# Designing a minibinder against a MafI family immunity protein

The target is a MafI family immunity protein from Actinomycetes.

Target sequence: MDFRQAQADILALLDESPITSSDVRSDVRELVQVGEIGLAFDTICSWLFEDSLAISRSFYERLRVLANDLEEPAAVERLDELVVD

Starting binder: DPLESIGVIAAVLRRRLRRARERGGDYDDLERRLSELVASVDRYRAAGDLPPEPLAEVLERFAAEFRAILERVRELRDAR

Structure prediction before any mutation:
């Protein structure tokens, strides 16, 4: 996965997520800007979990795919618990 | 640019730790570690008193400490 694609994937993931906190969204964008893609991804996953934000099955599967591509498997641990269908 | 990246990481981690503390739990040790790390970063950004060791080694050490703090926060979260 190249860097530009990773940036785009993280920003799209953020935009489609249920995260509404302006501080968190700004943090993720800043991390992407400085090239911290893994930490940006982890920040999204952490906020989903800490706030118990419901996500669709398809959104969760996108998280799993991206976690594998970024070598961040710990970031999605227990996020399956957030899936609502 | 490396110092800017570390500054962004520190600010984000401070916010994450503050949020975790609001949800309960004992984060006193991690707050102390983060505060000392931030103070070290601030001294480097001021540029007047940089240590003699190569900058790349210093930046790697900062990054490793931030990752350790993040991992510890996750462990404490999962233990709740």
């Amino acid at each position: 996965m190249d860097f530009r694609q990773a940036q785009a994937d993280i920003l799209a993931l953020l935009d489609e997520s249920p995260i509404t906190s302006s501080d968190v969204r700004s943090d993720v964008r800043e991390l992407v800007q400085v090239g911290e893609i893994g930490l940006a991804f982890d920040t999204i996953c952490s906020w989903l979990f800490e706030d118990s934000l419901a996500i669709s099955r398809s959104f969760y599967e996108r998280l799993r795919v991206l976690a594998n591509d970024l070598e961040e498997p710990a970031a999605v641990e227990r996020l399956d618990e957030l899936v609502v269908d | 640019d490396p110092l800017e990246s570390i500054g962004v990481i520190a600010a984000v981690l401070r916010r994450r730790l503050r949020r975790a503390r609001e949800r309960g739990g004992d984060y006193d040790d991690l707050e102390r570690r983060l505060s000392e790390l931030v103070a070290s970063v601030d001294r480097y950004r001021a540029a007047g008193d940089l240590p003699p060791e190569p900058l790349a080694e210093v930046l790697e050490r900062f990054a490793a400490e931030f990752r350790a703090i993040l991992e510890r926060v996750r462990e404490l979260r999962d233990a709740r």

Every structure and binding outcome here is a computed prediction, not a measurement.

## Binder helix 1 and the tip of helix 3

Binder L13, in helix 1, has no steady contact with the target. Does L13Y bind more tightly or more loosely than the starting binder, our first working design?

Prediction: More loosely. The tyrosine reaches target L39, but binder R16 loses its hydrogen bond to target T43. The larger ring may disturb its neighbor, and L13 stays.

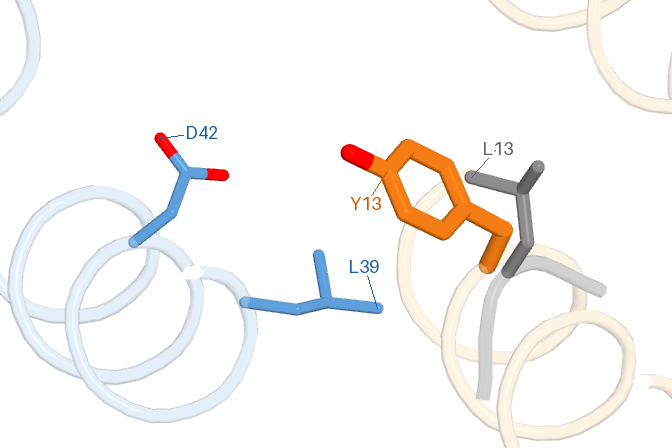
L13Y near target L39 and D42, with the old side chain gray, the new one orange and target residues blue. In every panel, a dashed line is a polar contact in that particular model; the discussion ignores those that don't recur across predictions.

In helix 3, binder D78 lies near the like charge of target E77. What does D78E do to affinity?

Prediction: Nothing meaningful. Glutamate sits near E77 too, so any repulsion presumably remains. Binder S5 slips off target V34 at no evident cost. D78 stays.

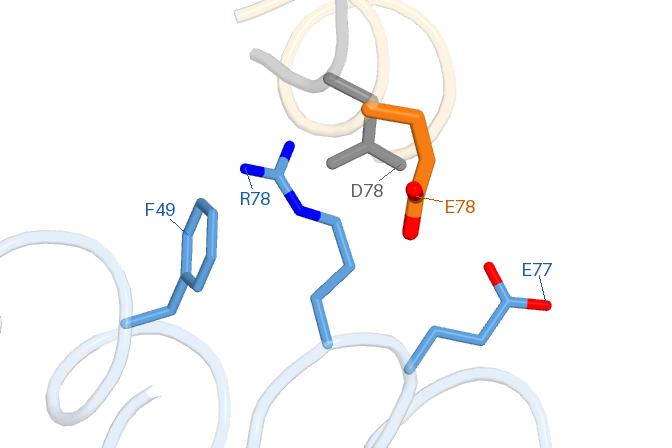
D78E beside target F49, E77 and R78.

Binder V12, in helix 1, rests against target D27 and L31. Is V12E an improvement or a regression?

Prediction: A regression. Glutamate touches target L31 and L39 and hydrogen-bonds to T43, but brings negative charge close to D27. Binder R15 and R19 also lose their salt bridges to target D23 and D51, respectively. These costs probably outweigh the added contacts.

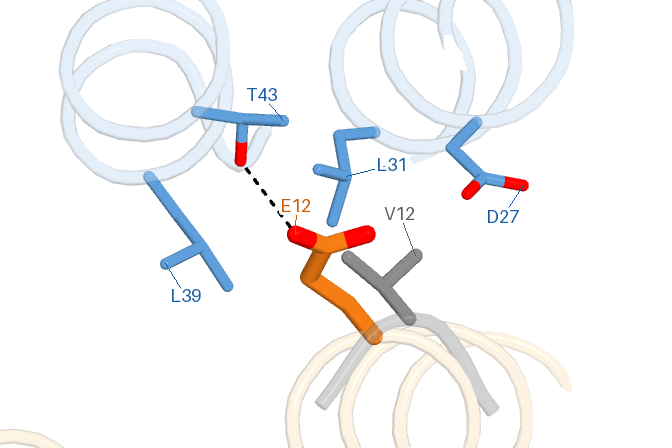
V12E among target D27, L31, L39 and T43.

A turn along, binder R15 lies against target D23 and D27, forming salt bridges with them. Does R15K tighten or loosen binding?

Prediction: Neither; the mutant binds about as well. Lysine makes the same contacts, suggesting that positive charge matters more here than the group carrying it. The working design keeps R15.

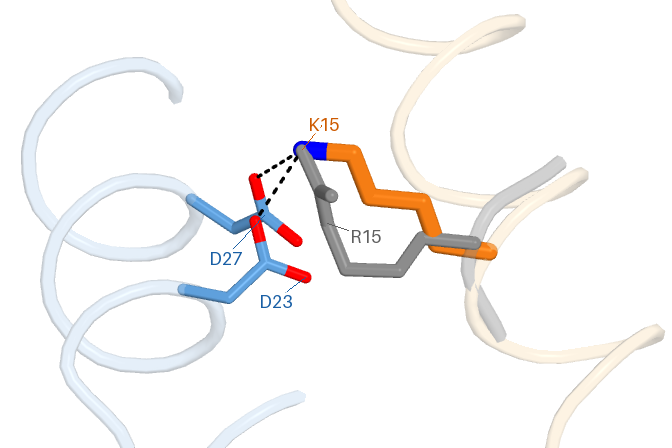
R15K facing target D23 and D27.

Return to binder V12, against target D27 and L31. What does V12R do to affinity?

Prediction: It lowers it sharply. The mutant cannot be placed reliably on the target, so no contacts explain the result. Since both charged replacements fare worse, this site probably suits a compact, nonpolar side chain. V12 stays.

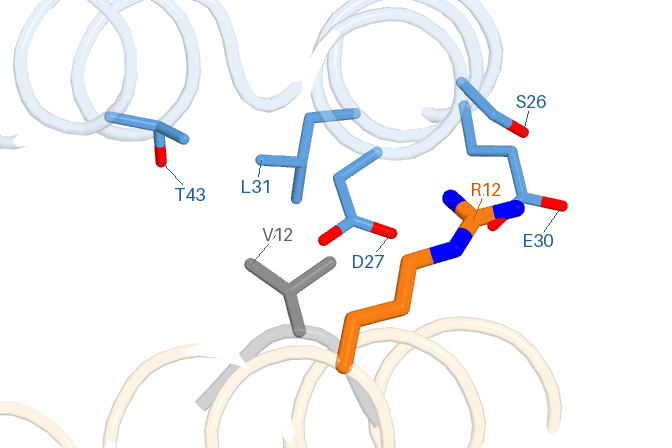
V12R laid onto the earlier design's pose, with target S26, D27, E30, L31 and T43.

## The target patch at E30, L31 and V34

Binder V8, early in helix 1, nestles against target E30, L31 and V34. Is V8R a step forward or back?

Prediction: Neither; it performs on par and is not kept. Arginine forms a salt bridge with E30 but leaves L31. Elsewhere, binder R19 gains a bridge to target D27 while binder R15 loses its bridge to target D23. Gains and losses seem to cancel.

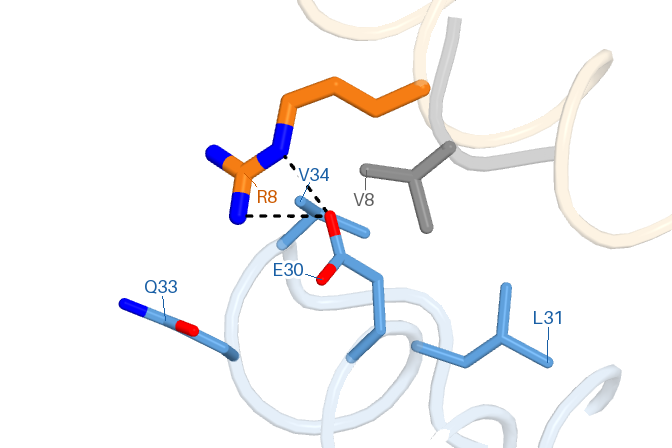
V8R beside target E30, L31, Q33 and V34.

Now shorten that same valine with V8A. Is binding tighter or looser?

Prediction: Looser. Alanine only grazes target E30 and V34 and misses L31. A methyl group is probably too small to cover this patch.

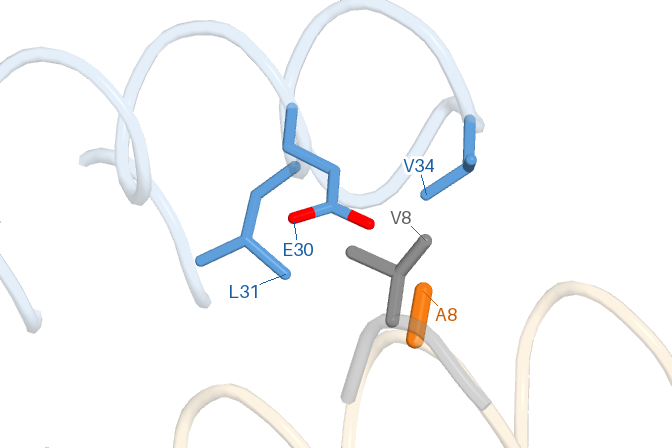
V8A opposite target E30, L31 and V34.

V8L lengthens the valine facing this patch by one carbon. What happens to affinity?

Prediction: It rises, and this mutant becomes the working design. Leucine touches the same target residues, E30, L31 and V34, and plausibly fills the space between them better. Farther along, binder R15 and R19 gain contact with target W47 and E50, respectively.

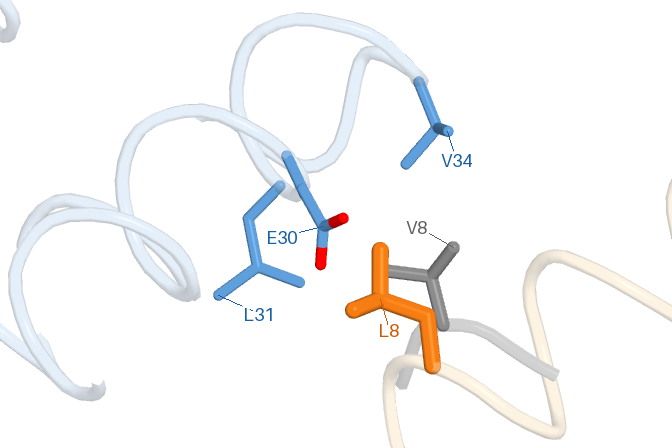
V8L opposite target E30, L31 and V34.

## The target stretch from E36 to W47

In the working design, binder L70 of helix 3 leans on target L39. Is L70N an improvement or a regression?

Prediction: A regression. Asparagine leaves L39 and merely brushes target D42. Binder L8 also loses target L31, and binder I9 loses target L39, so the leucine may support a hydrophobic cluster spanning both binder helices.

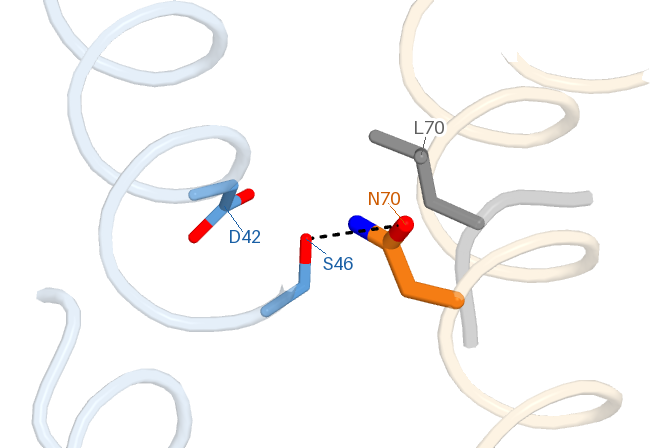
L70N near target D42 and S46, with the old binder laid onto the new pose.

Binder R16, in helix 1, lies against target D42, T43 and W47, with a salt bridge to D42 and a hydrogen bond to T43. Does R16Q bind more tightly or more loosely?

Prediction: Far more loosely. Glutamine makes only glancing contact with target T43, S46 and W47. Being neutral, it cannot form the salt bridge, and it is probably too short to reproduce the packing.

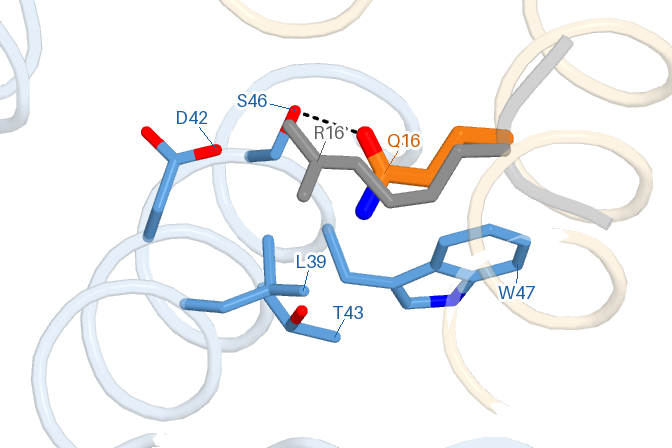
R16Q among target L39, D42, T43, S46 and W47.

Binder A63, in helix 3, makes no consistent contact with the target. What does A63R do to affinity?

Prediction: It raises it, and A63R joins V8L in the working design. Arginine forms a salt bridge with target E36, likely helping by reaching a charge that alanine cannot. Binder S5 also regains target V34, and binder D78 pairs with target R78.

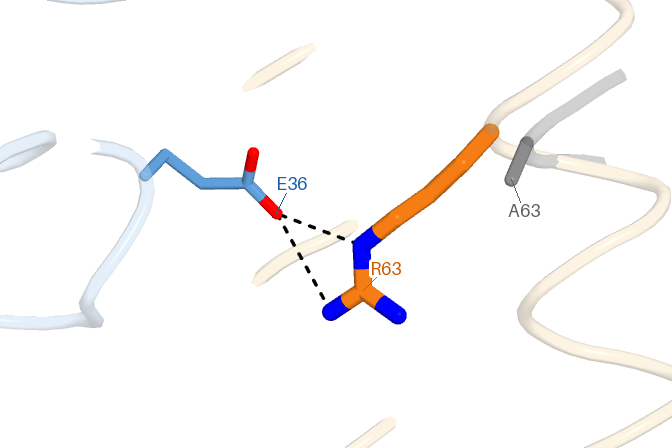
A63R near target E36.

## Along binder helices 1 and 3

Binder L8 covers target E30, L31 and V34. Is the similarly sized replacement L8Q a gain or a loss?

Prediction: A loss. Glutamine keeps only E30, and salt bridges along binder helix 1 rearrange. Its polar amide seems a poor partner for the hydrophobic L31 and V34 of the target.

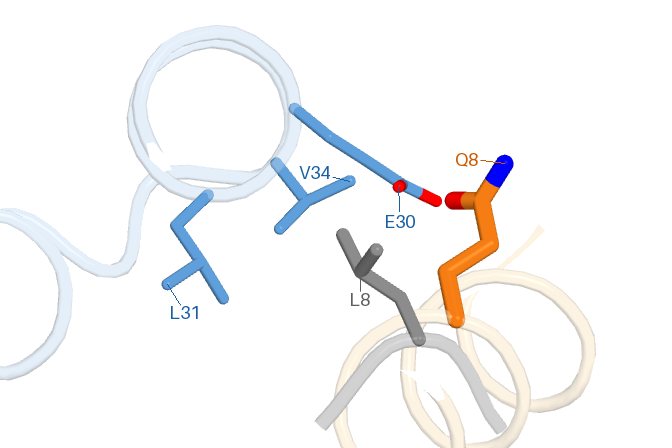
L8Q opposite target E30, L31 and V34.

R16K keeps the positive charge where binder R16 meets target D42, T43 and W47. Does the mutant hold on more tightly or more loosely?

Prediction: Much more loosely. Lysine retains the D42 salt bridge and hydrogen-bonds to target S46, but loses T43 and W47. Charge alone appears insufficient: arginine's flat guanidinium group can pack and donate hydrogen bonds in ways lysine cannot.

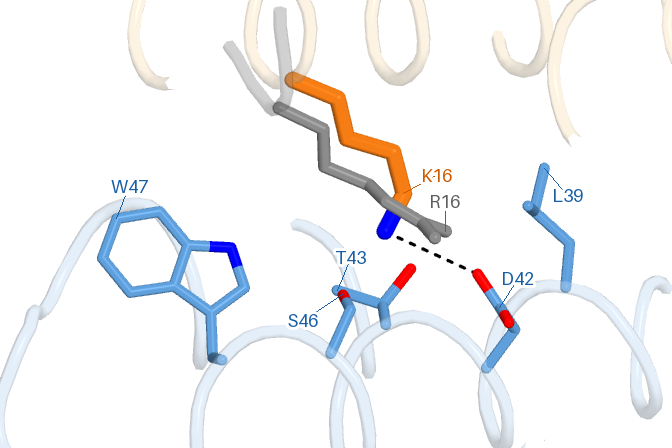
R16K among target L39, D42, T43, S46 and W47.

Binder I9, in helix 1, sits against target E36 and L39. How does I9K affect affinity?

Prediction: It lowers it. Lysine keeps both contacts and adds a salt bridge to E36, while binder F66 and L70 settle against target L39. The contacts do not readily explain the decline, although binder S5 loses target V34 and binder R15 loses target D23. Partly burying a charge beside L39 may be costly.

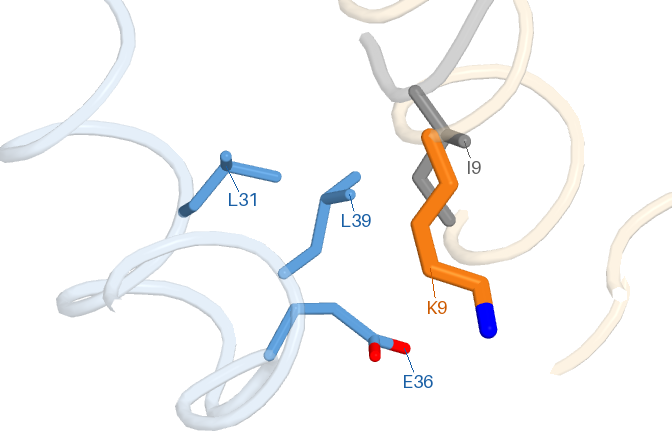
I9K beside target L31, E36 and L39.

With A63R in place, binder L70 only skims target L39 and D42. In this setting, is L70N an improvement or a regression?

Prediction: A large regression. Asparagine hydrogen-bonds to D42, but binder R16 loses its packing against target T43 and W47. In both settings this replacement disturbs helix 1 contacts, which suggests that L70 helps position its neighbors.

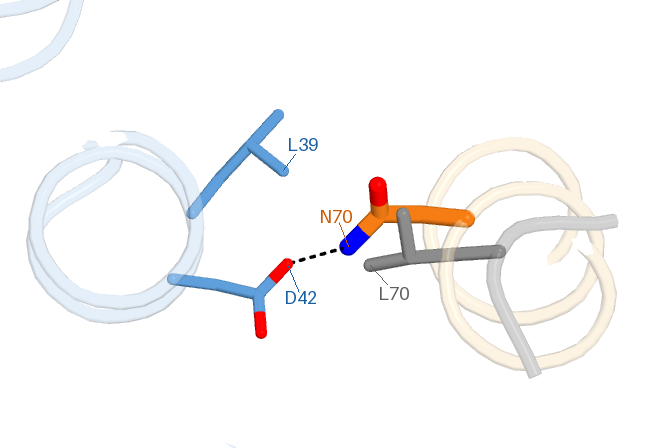
L70N near target L39 and D42.

L8Y puts an aromatic ring where binder L8 meets target E30, L31 and V34. Is binding tighter or looser?

Prediction: Far looser. Of that patch, tyrosine touches only E30. Its rigid ring is probably too bulky to settle where leucine fits, and L8 stays.

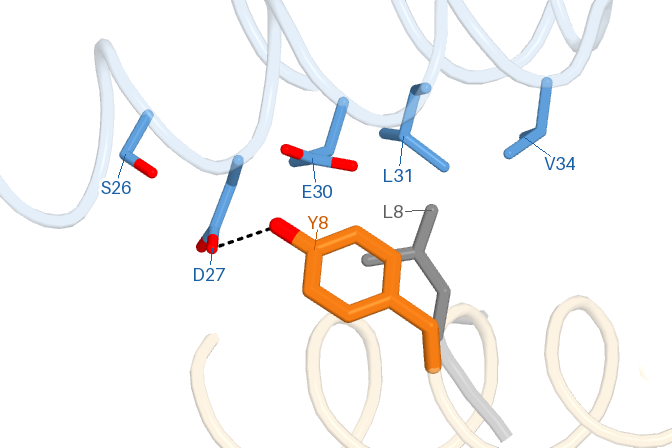
L8Y with target S26, D27, E30, L31 and V34.

Late in helix 1, binder R19 rests on target W47 and E50, hydrogen-bonds to the E50 backbone and forms a salt bridge with D51. What does R19V do to affinity?

Prediction: Affinity holds about steady. Valine keeps only W47, but other arginines may compensate: binder R23 picks up target D51, and binder R16 shifts its salt bridge from target D42 to E50. The replacement is not kept.

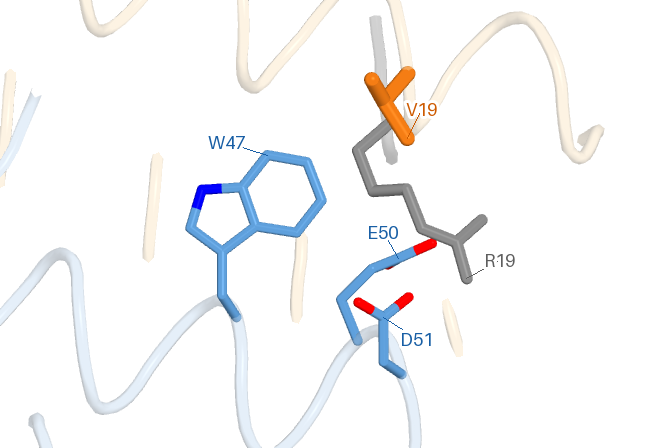
R19V beside target W47, E50 and D51.

## The whole interface

The best design is V8L/A63R, predicted to bind far better than the start, with a confidently modeled interface.

Final sequence: DPLESIGLIAAVLRRRLRRARERGGDYDDLERRLSELVASVDRYRAAGDLPPEPLAEVLERFRAEFRAILERVRELRDAR

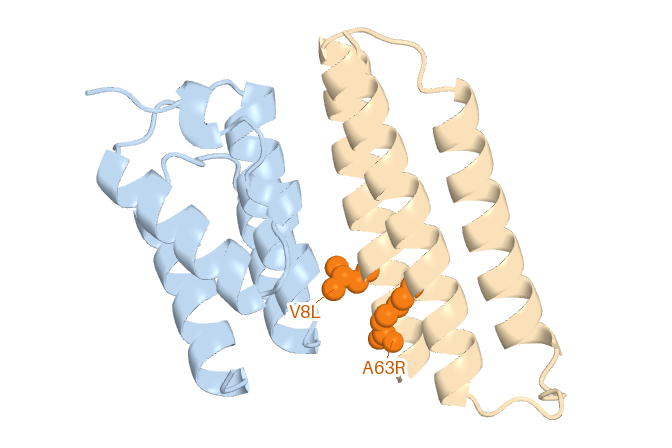
The final complex, with the target pale blue, the binder pale orange and the V8L/A63R side chains as orange spheres.

What does this target want from a binder? The predictions favor well-fitted nonpolar side chains flanked by positive charges. Binder L8, I9 and V12 cover target L31, V34 and L39, with apparent support from binder L70. Position 8 does best with leucine, and position 16 with arginine, which engages target D42, T43 and W47 together.

Around that center, the predictions favor arginine at binder position 63 for target E36, and accept arginine or lysine at 15 for target D23 and D27. Binder position 19 tolerates valine. They disfavor lysine at 9, either charge at 12, tyrosine at 13, asparagine at 70, lysine or glutamine at 16, and alanine, glutamine or tyrosine at 8. A new polar contact seems most useful where it leaves the existing packing intact.